The target is a tetratricopeptide repeat protein from Streptomyces, possibly a single domain of it.

Target sequence: MPLAERALRIDEAAYGPDDPYVSFDLVALATVHADLGDYATAVPLIARALRIREAHYPPDHLYIGYALLFKAQALHALNDPSAGEPARRGADILHRQLGRTHPKTEDAFALADRLRG

Starting minibinder sequence: MSPFEKFYKEYREEIDEIVEILRKSGLKDEEVGGDEEDKVLSVLRIAEYVEDEEDIEELKKRLREEPSYMKKLSEETIEKILEVLKKMREKR

Folding the sequences together gives this model.
């Protein structure tokens, strides 16, 4: 078993499988896989992290927005047409939290525009 | 080679620099990681906490609300970490 999955299991035991700290482990694992082009492995990790964050944080929290944008990027890399919805939700969250002119908000809207459909 | 070994090798300098900054700030090996995988996870978790904010004062407010080890980070430590994370982002 890879050491990263061991670290996840340790945190799950220490905090509980649905604790928001576990969601940061999941995003880190997803990031490593996505950086190597393995988006098929990244998507379910991001989806679980998103479910945890939606249960713990307000619906407009930046951590939810970032997970949505990551999910959209991963789905898009897999040519999955469902990528548009999380891209739009994520961009709207960043707009509310960081403002329209923030570089990450501008990047998020550009992503959402590319994935329109 | 595992995905974590590949990630670590690509960003070795930056990852090792951030881990060393964290160790000098008083974090234990259990918190920052001893092997390559643990180091990668520690750095990526911190990067997500700080990735979207360039205003140090706003970032300090955010980090005071997070897990206890993030509270230990001084403004100077956070600034050093942000510089290294910028280098990582420029490679990606």
């Amino acid at each position: 078993m890879p050491l990263a999955e061991r670290a996840l299991r340790i945190d799950e035991a220490a905090y509980g499988p649905d604790d928001p700290y576990v969601s940061f482990d999941l995003v880190a694992l997803a990031t490593v896989h996505a950086d190597l082009g393995d988006y098929a492995t990244a998507v379910p990790l991001i989806a679980r992290a998103l479910r945890i964050r939606e249960a713990h944080y307000p619906p407009d929290h930046l951590y939810i927005g970032y997970a949505l944008l990551f999910k959209a990027q991963a789905l898009h890399a897999l040519n999955d047409p469902s990528a548009g919805e999380p891209a739009r939700r994520g961009a709207d969250i960043l707009h509310r939290q960081l403002g329209r002119t923030h570089p990450k908000t501008e990047d998020a809207f550009a992503l959402a525009d590319r994935l329109r459909g | 080679m595992s995905p974590f070994e590949k990630f670590y090798k690509e960003y070795r300098e930056e990852i090792d620099e951030i881990v060393e900054i964290l160790r000098k700030s008083g974090l234990k090996d259990e918190e920052v990681g001893g092997d390559e995988e643990d180091k990668v996870l520690s750095v990526l978790r911190i990067a997500e906490y700080v990735e979207d904010e360039e205003d140090i004062e706003e970032l300090k407010k955010r980090l005071r609300e997070e897990p206890s080890y993030m509270k230990k980070l001084s403004e100077e430590t956070i600034e050093k970490i942000l510089e290294v994370l910028k280098k990582m982002r420029e490679k990606r």

All structures and binding outcomes here were predicted computationally, and none was measured.

The first trial, Tyr11Asp in the binder's helix 1, was predicted to impair binding. Tyr11 had only grazed the target's Asp35, yet the variant could not be placed reliably on the target. Putting one carboxylate near another may have caused repulsion. The starting design remained the incumbent, the best so far.

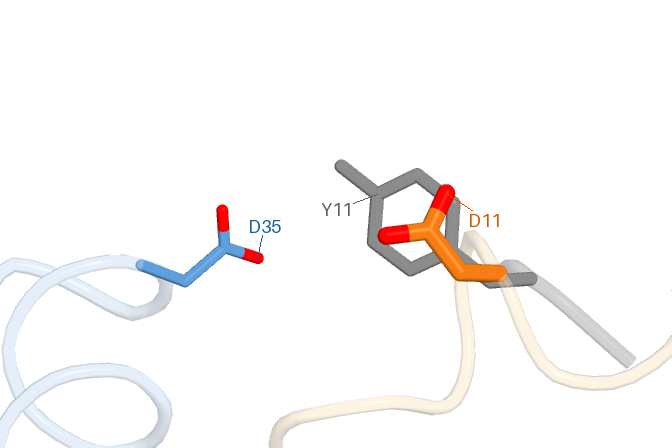
Tyr11Asp is laid onto the earlier pose beside target Asp35, with the old side chain gray, the new one orange and the target blue. In every panel, a dashed line is a polar contact in that particular model; only those that persist from model to model count as bonds in the text.

The binder bearing Asp52Ala, in helix 2, was predicted to stick better than the incumbent. Asp52 had rested against the target's Lys104, whereas alanine packed on target Tyr63 and Tyr66, and the binder's Glu54 gained a salt bridge to Lys104. A small nonpolar group probably suited those rings better than a charge. Ala52 was carried forward.

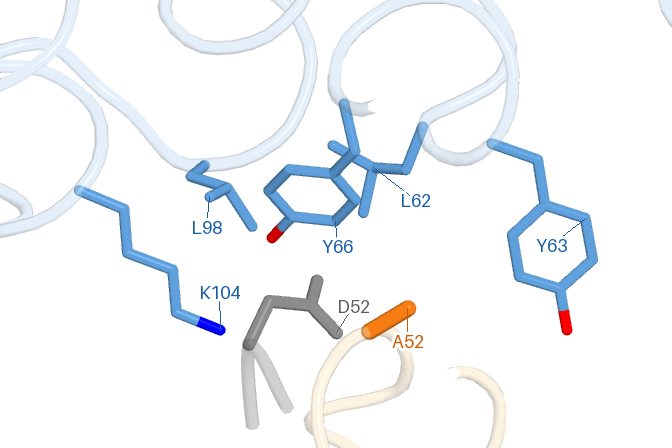
Asp52Ala is shown with target Leu62, Tyr63, Tyr66, Leu98 and Lys104.

Next, Leu41Ile and Glu48Gln, both in helix 2, raised predicted binding. Leu41 had hardly reached the target, but isoleucine packed on its Ala7. Gln48 still lay against target Phe24 and Val27, traded glutamate's salt bridge with Arg53 for a hydrogen bond, and added another to the Phe24 backbone. An amide can donate hydrogen bonds as well as accept them, which may have helped, though neither substitution was tested alone. Both were kept.

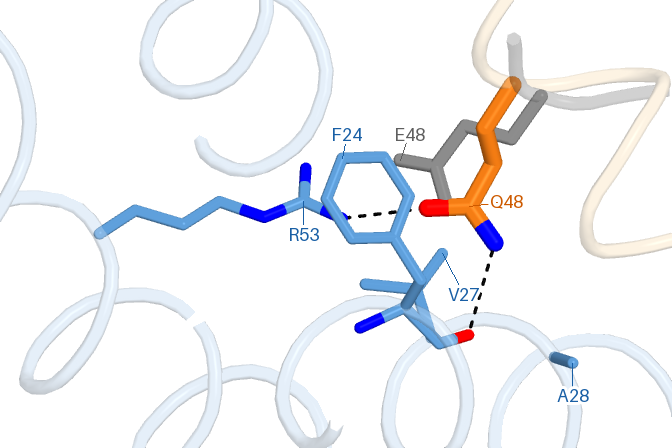
Glu48Gln is shown with target Phe24, Val27, Ala28 and Arg53.

The variant with Glu65Gly in helix 3 and Pro67Leu in the following loop performed on par with the incumbent in the predictions. Position 65 had no lasting target contact either way. Leucine lost proline's packing on target Tyr21, while the binder's Glu66 gained a hydrogen bond to target Tyr63, perhaps in compensation. Neither substitution was retained.

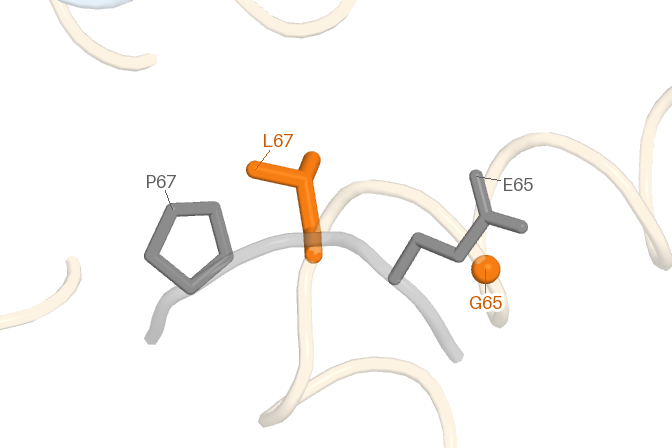
Pro67Leu and Glu65Gly are shown with the old binder laid onto the new pose and no target residue close enough to draw.

When Asp38Tyr and Gln48Val were introduced in helix 2, the computed verdict was severe impairment. No reliable complex emerged. Tyrosine could not replace Asp38's salt bridge with target Arg6, and valine's side chain could not form Gln48's hydrogen bonds. Either loss might have been responsible, and the pair was discarded.

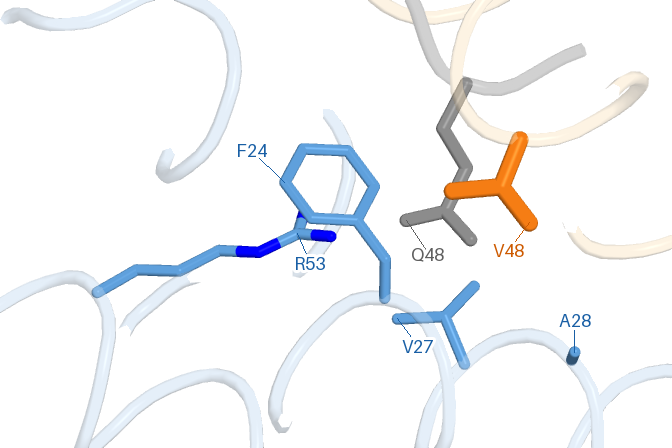
Gln48Val is shown with target Phe24, Val27, Ala28 and Arg53.

Next to the incumbent, the variant with Phe7Val in helix 1 and Arg92Thr at the C-terminus was predicted to bind far worse. Phe7 had packed on the target's Val32 and Asp35, and Arg92 had formed a salt bridge with that same aspartate. Removing both the ring and the charge plausibly loosened this end of the interface. The variant had no dependable pose and was dropped.

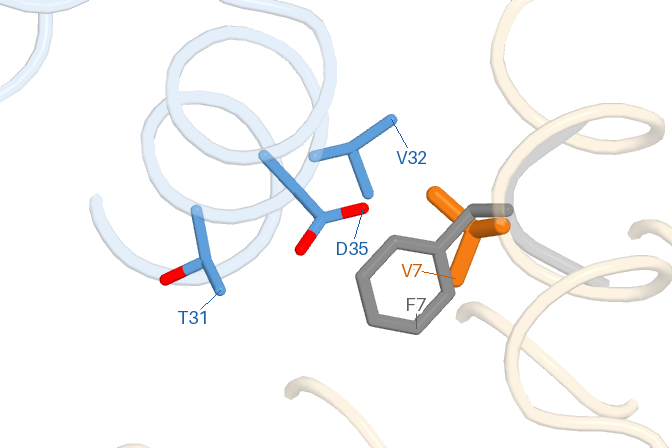
Phe7Val is laid onto the earlier pose beside target Thr31, Val32 and Asp35.

Phe4Ser in helix 1, combined with Gln48Val, greatly impaired modelled binding. Phe4 had covered the target's Ala4, Leu29 and Val32, a nonpolar patch poorly suited to a small polar serine. However, valine again removed the hydrogen bonds at position 48, so serine could not be singled out. The binding mode was uncertain, and the incumbent stood.

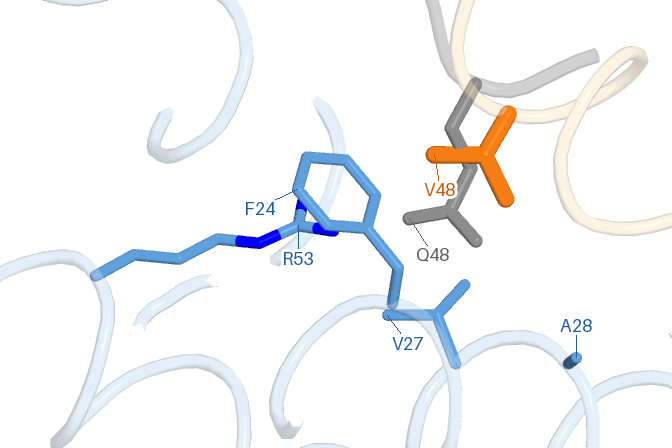
Gln48Val is shown among target Phe24, Val27, Ala28 and Arg53.

The binder bearing Arg45Lys in helix 2 and Ser68Gly in a loop was expected to stick better than the incumbent. Lysine preserved arginine's salt bridges with target Asp11 and Asp25 and its packing on Phe24. It gave up a hydrogen bond to the Tyr21 backbone but packed on Tyr21 and Asp25. Position 68 made no sustained contact, while the binder's Glu54 gained a hydrogen bond to target His102. The slimmer cation may have fitted better, or glycine may have relaxed the loop. Both were carried forward.

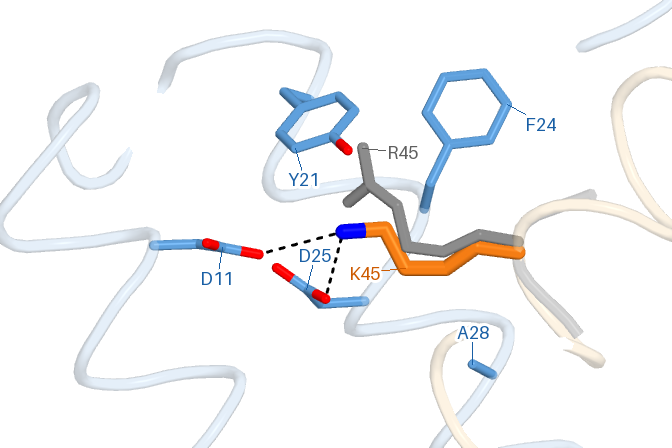
Arg45Lys is shown with target Asp11, Tyr21, Phe24, Asp25 and Ala28.

Gln48Leu on its own lowered predicted binding sharply. Leucine still packed on target Phe24 and Val27 and also reached Ala28, but the hydrogen bonds to Arg53 and the Phe24 backbone vanished, as did binder Lys45's packing on Phe24. Together with the valine variants, this suggested that nonpolar contact could not replace hydrogen bonding here. Gln48 stayed.

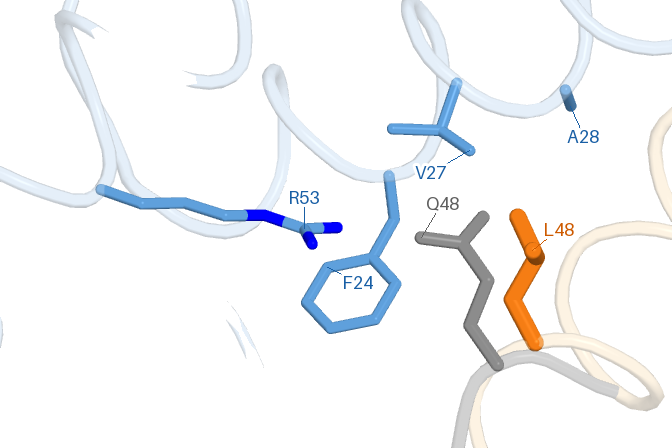
Gln48Leu is shown with target Phe24, Val27, Ala28 and Arg53.

Against the target, the Arg62Met variant, altered in helix 3, was computed to perform worse than the incumbent. Arginine had only brushed target His61, Leu62 and Tyr63, whereas methionine packed on Tyr63. The contacts therefore did not explain the decline, though the lost charge may have mattered. Arg62 was kept.

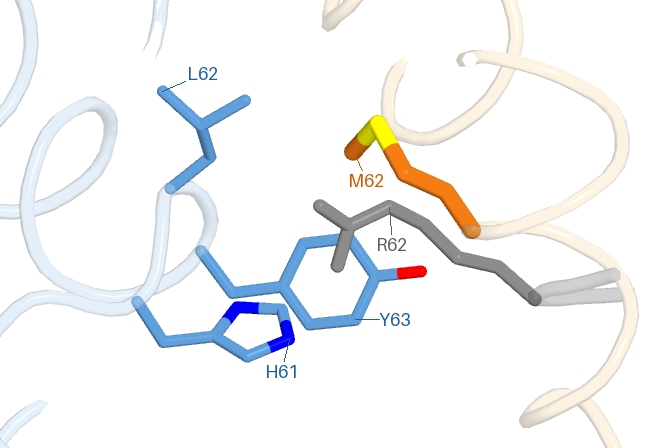
Arg62Met is shown with target His61, Leu62 and Tyr63.

With Phe7Met in helix 1 and Leu44Asp in helix 2, the predicted verdict was a large impairment. No trustworthy pose was found. Leu44 had packed on target Ala28 and Thr31, where aspartate would probably bury an unpaired charge. Methionine also removed the ring lying on target Val32, so the blame could not be divided. Both were rejected.

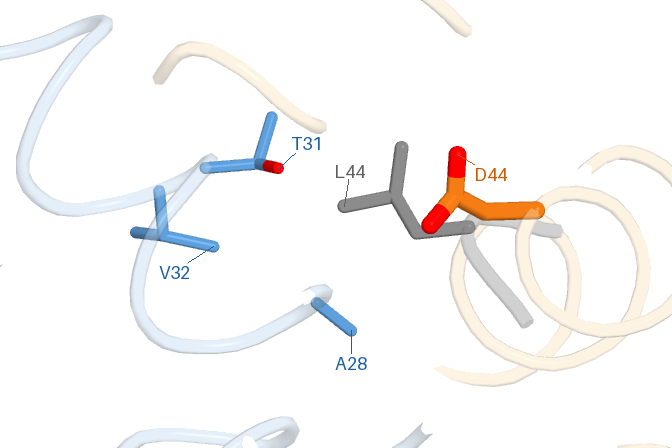
Leu44Asp is shown with target Ala28, Thr31 and Val32.

Compared with the incumbent, the loop variant Pro67Lys was predicted to bind better. Proline had packed on target Tyr21 alone, while lysine lay against Tyr15 and Tyr21 and formed a salt bridge with Asp19. Its long hydrocarbon stem and charged tip apparently suited this mixed surface, which leucine had not engaged. The gain came despite the target's Asp35 losing a hydrogen bond with binder Tyr11 and ending up near the like-charged binder Glu10. Lys67 was adopted.

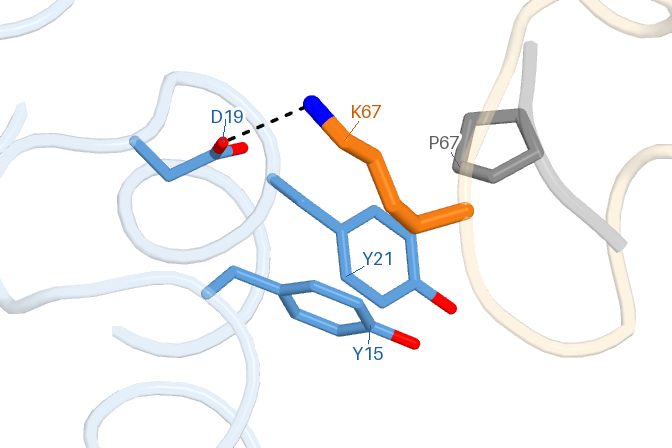
Pro67Lys is shown with target Tyr15, Asp19 and Tyr21.

Glu51Met, in helix 2, badly impaired predicted binding. Glu51 had made a backbone hydrogen bond to target Lys104, which methionine could in principle also make, yet the variant had no reliable pose. The contacts left this unexplained, although a negative charge near that lysine may have been useful. Glu51 remained.

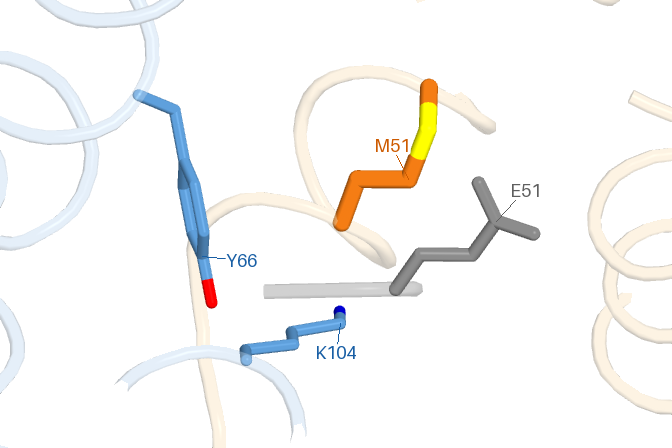
Glu51Met is laid onto the earlier pose beside target Tyr66 and Lys104.

The binder bearing the loop substitutions Glu54Asp and Tyr69Pro was expected to stick less well than the incumbent. The shorter Asp54 hydrogen-bonded to target His102 instead of Tyr63, and the binder's Glu53 lost its packing on His102 and Lys104, along with its salt bridge to the latter. Tyr69 had made no consistent target contact, and proline merely skimmed target Tyr21, though it could have constrained the loop. Neither was kept.

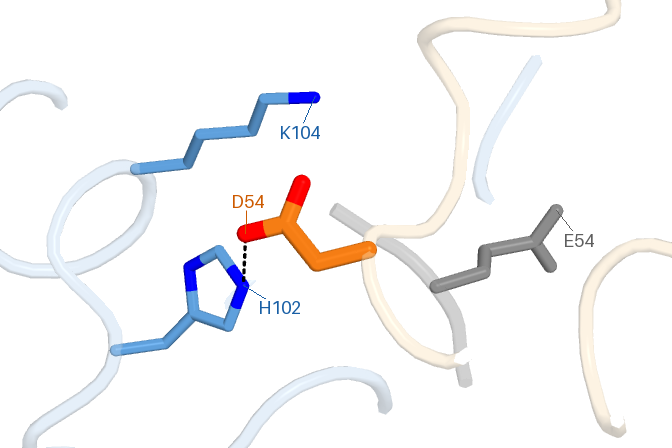
Glu54Asp is shown with target His102 and Lys104, with the old binder laid onto the new pose.

Phe4Leu, in helix 1, kept modelled binding about steady. Leucine gave up target Ala4 and Leu29 but held Val32 and reached Glu5, while the binder's Pro3 regained packing on target His33. A sizeable nonpolar side chain thus seemed sufficient, aromatic or not. With no clear gain, Phe4 stayed.

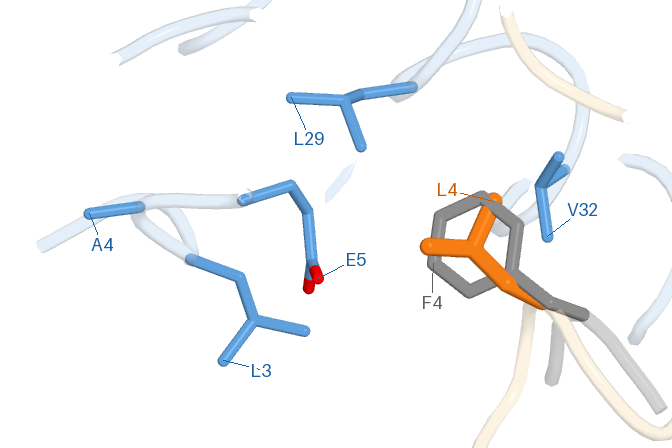
Phe4Leu is shown with target Leu3, Ala4, Glu5, Leu29 and Val32.

Tried alone, Glu54Asp was predicted to perform on par with the incumbent. Aspartate again switched from target Tyr63 to His102, and binder Glu53 lost the same contacts. New packing of binder Ala52 on target Tyr66 and a salt bridge from binder Arg92 to target Asp35 may have compensated. This pointed to Tyr69Pro, alone or in combination, as the source of the earlier decline. Glu54 was retained.

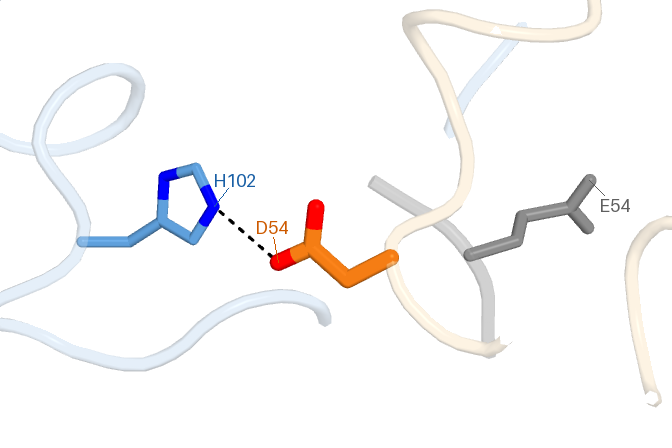
Glu54Asp is shown with target His102, with the old binder laid onto the new pose.

The best design overall carried Leu41Ile, Arg45Lys, Glu48Gln, Asp52Ala, Pro67Lys and Ser68Gly. It was predicted to bind far better than the starting design, with a confidently modelled interface.

Final sequence: MSPFEKFYKEYREEIDEIVEILRKSGLKDEEVGGDEEDKVISVLKIAQYVEAEEDIEELKKRLREEKGYMKKLSEETIEKILEVLKKMREKR

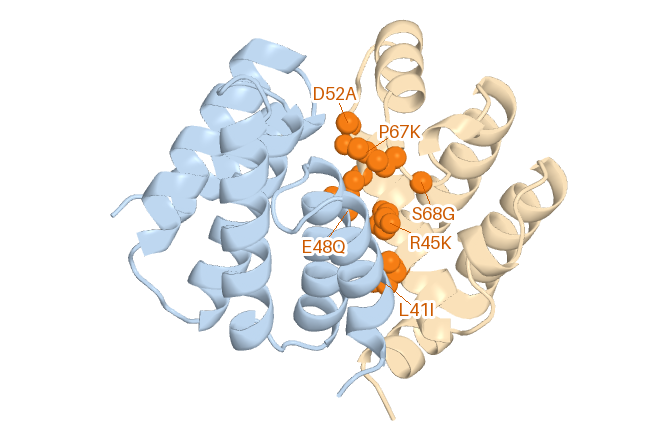
The whole final complex is shown with the target pale blue, the binder pale orange and the side chains that differ from the start as orange spheres.

The predictions favored a binder whose helix 2 matched both the nonpolar and the polar parts of this target. That meant nonpolar side chains at positions 41 and 44 against target Ala7, Ala28 and Thr31, a cation at 45 for Asp11 and Asp25, a hydrogen-bonding residue at 48 for Arg53 and the Phe24 backbone, and a small alanine at 52 beside Tyr63 and Tyr66. Binder Lys67 extended the interface to target Tyr15, Asp19 and Tyr21. In helix 1, binder positions 4 and 7 covered target Val32, with phenylalanine or leucine acceptable at 4.

The predictions argued against a nonpolar side chain at binder position 48, aspartate at 11, and methionine at 51 or 62. Replacing binder Phe7, Asp38, Leu44 or Arg92, or introducing Ser4 or Pro69, also looked risky, although that evidence came only from paired substitutions.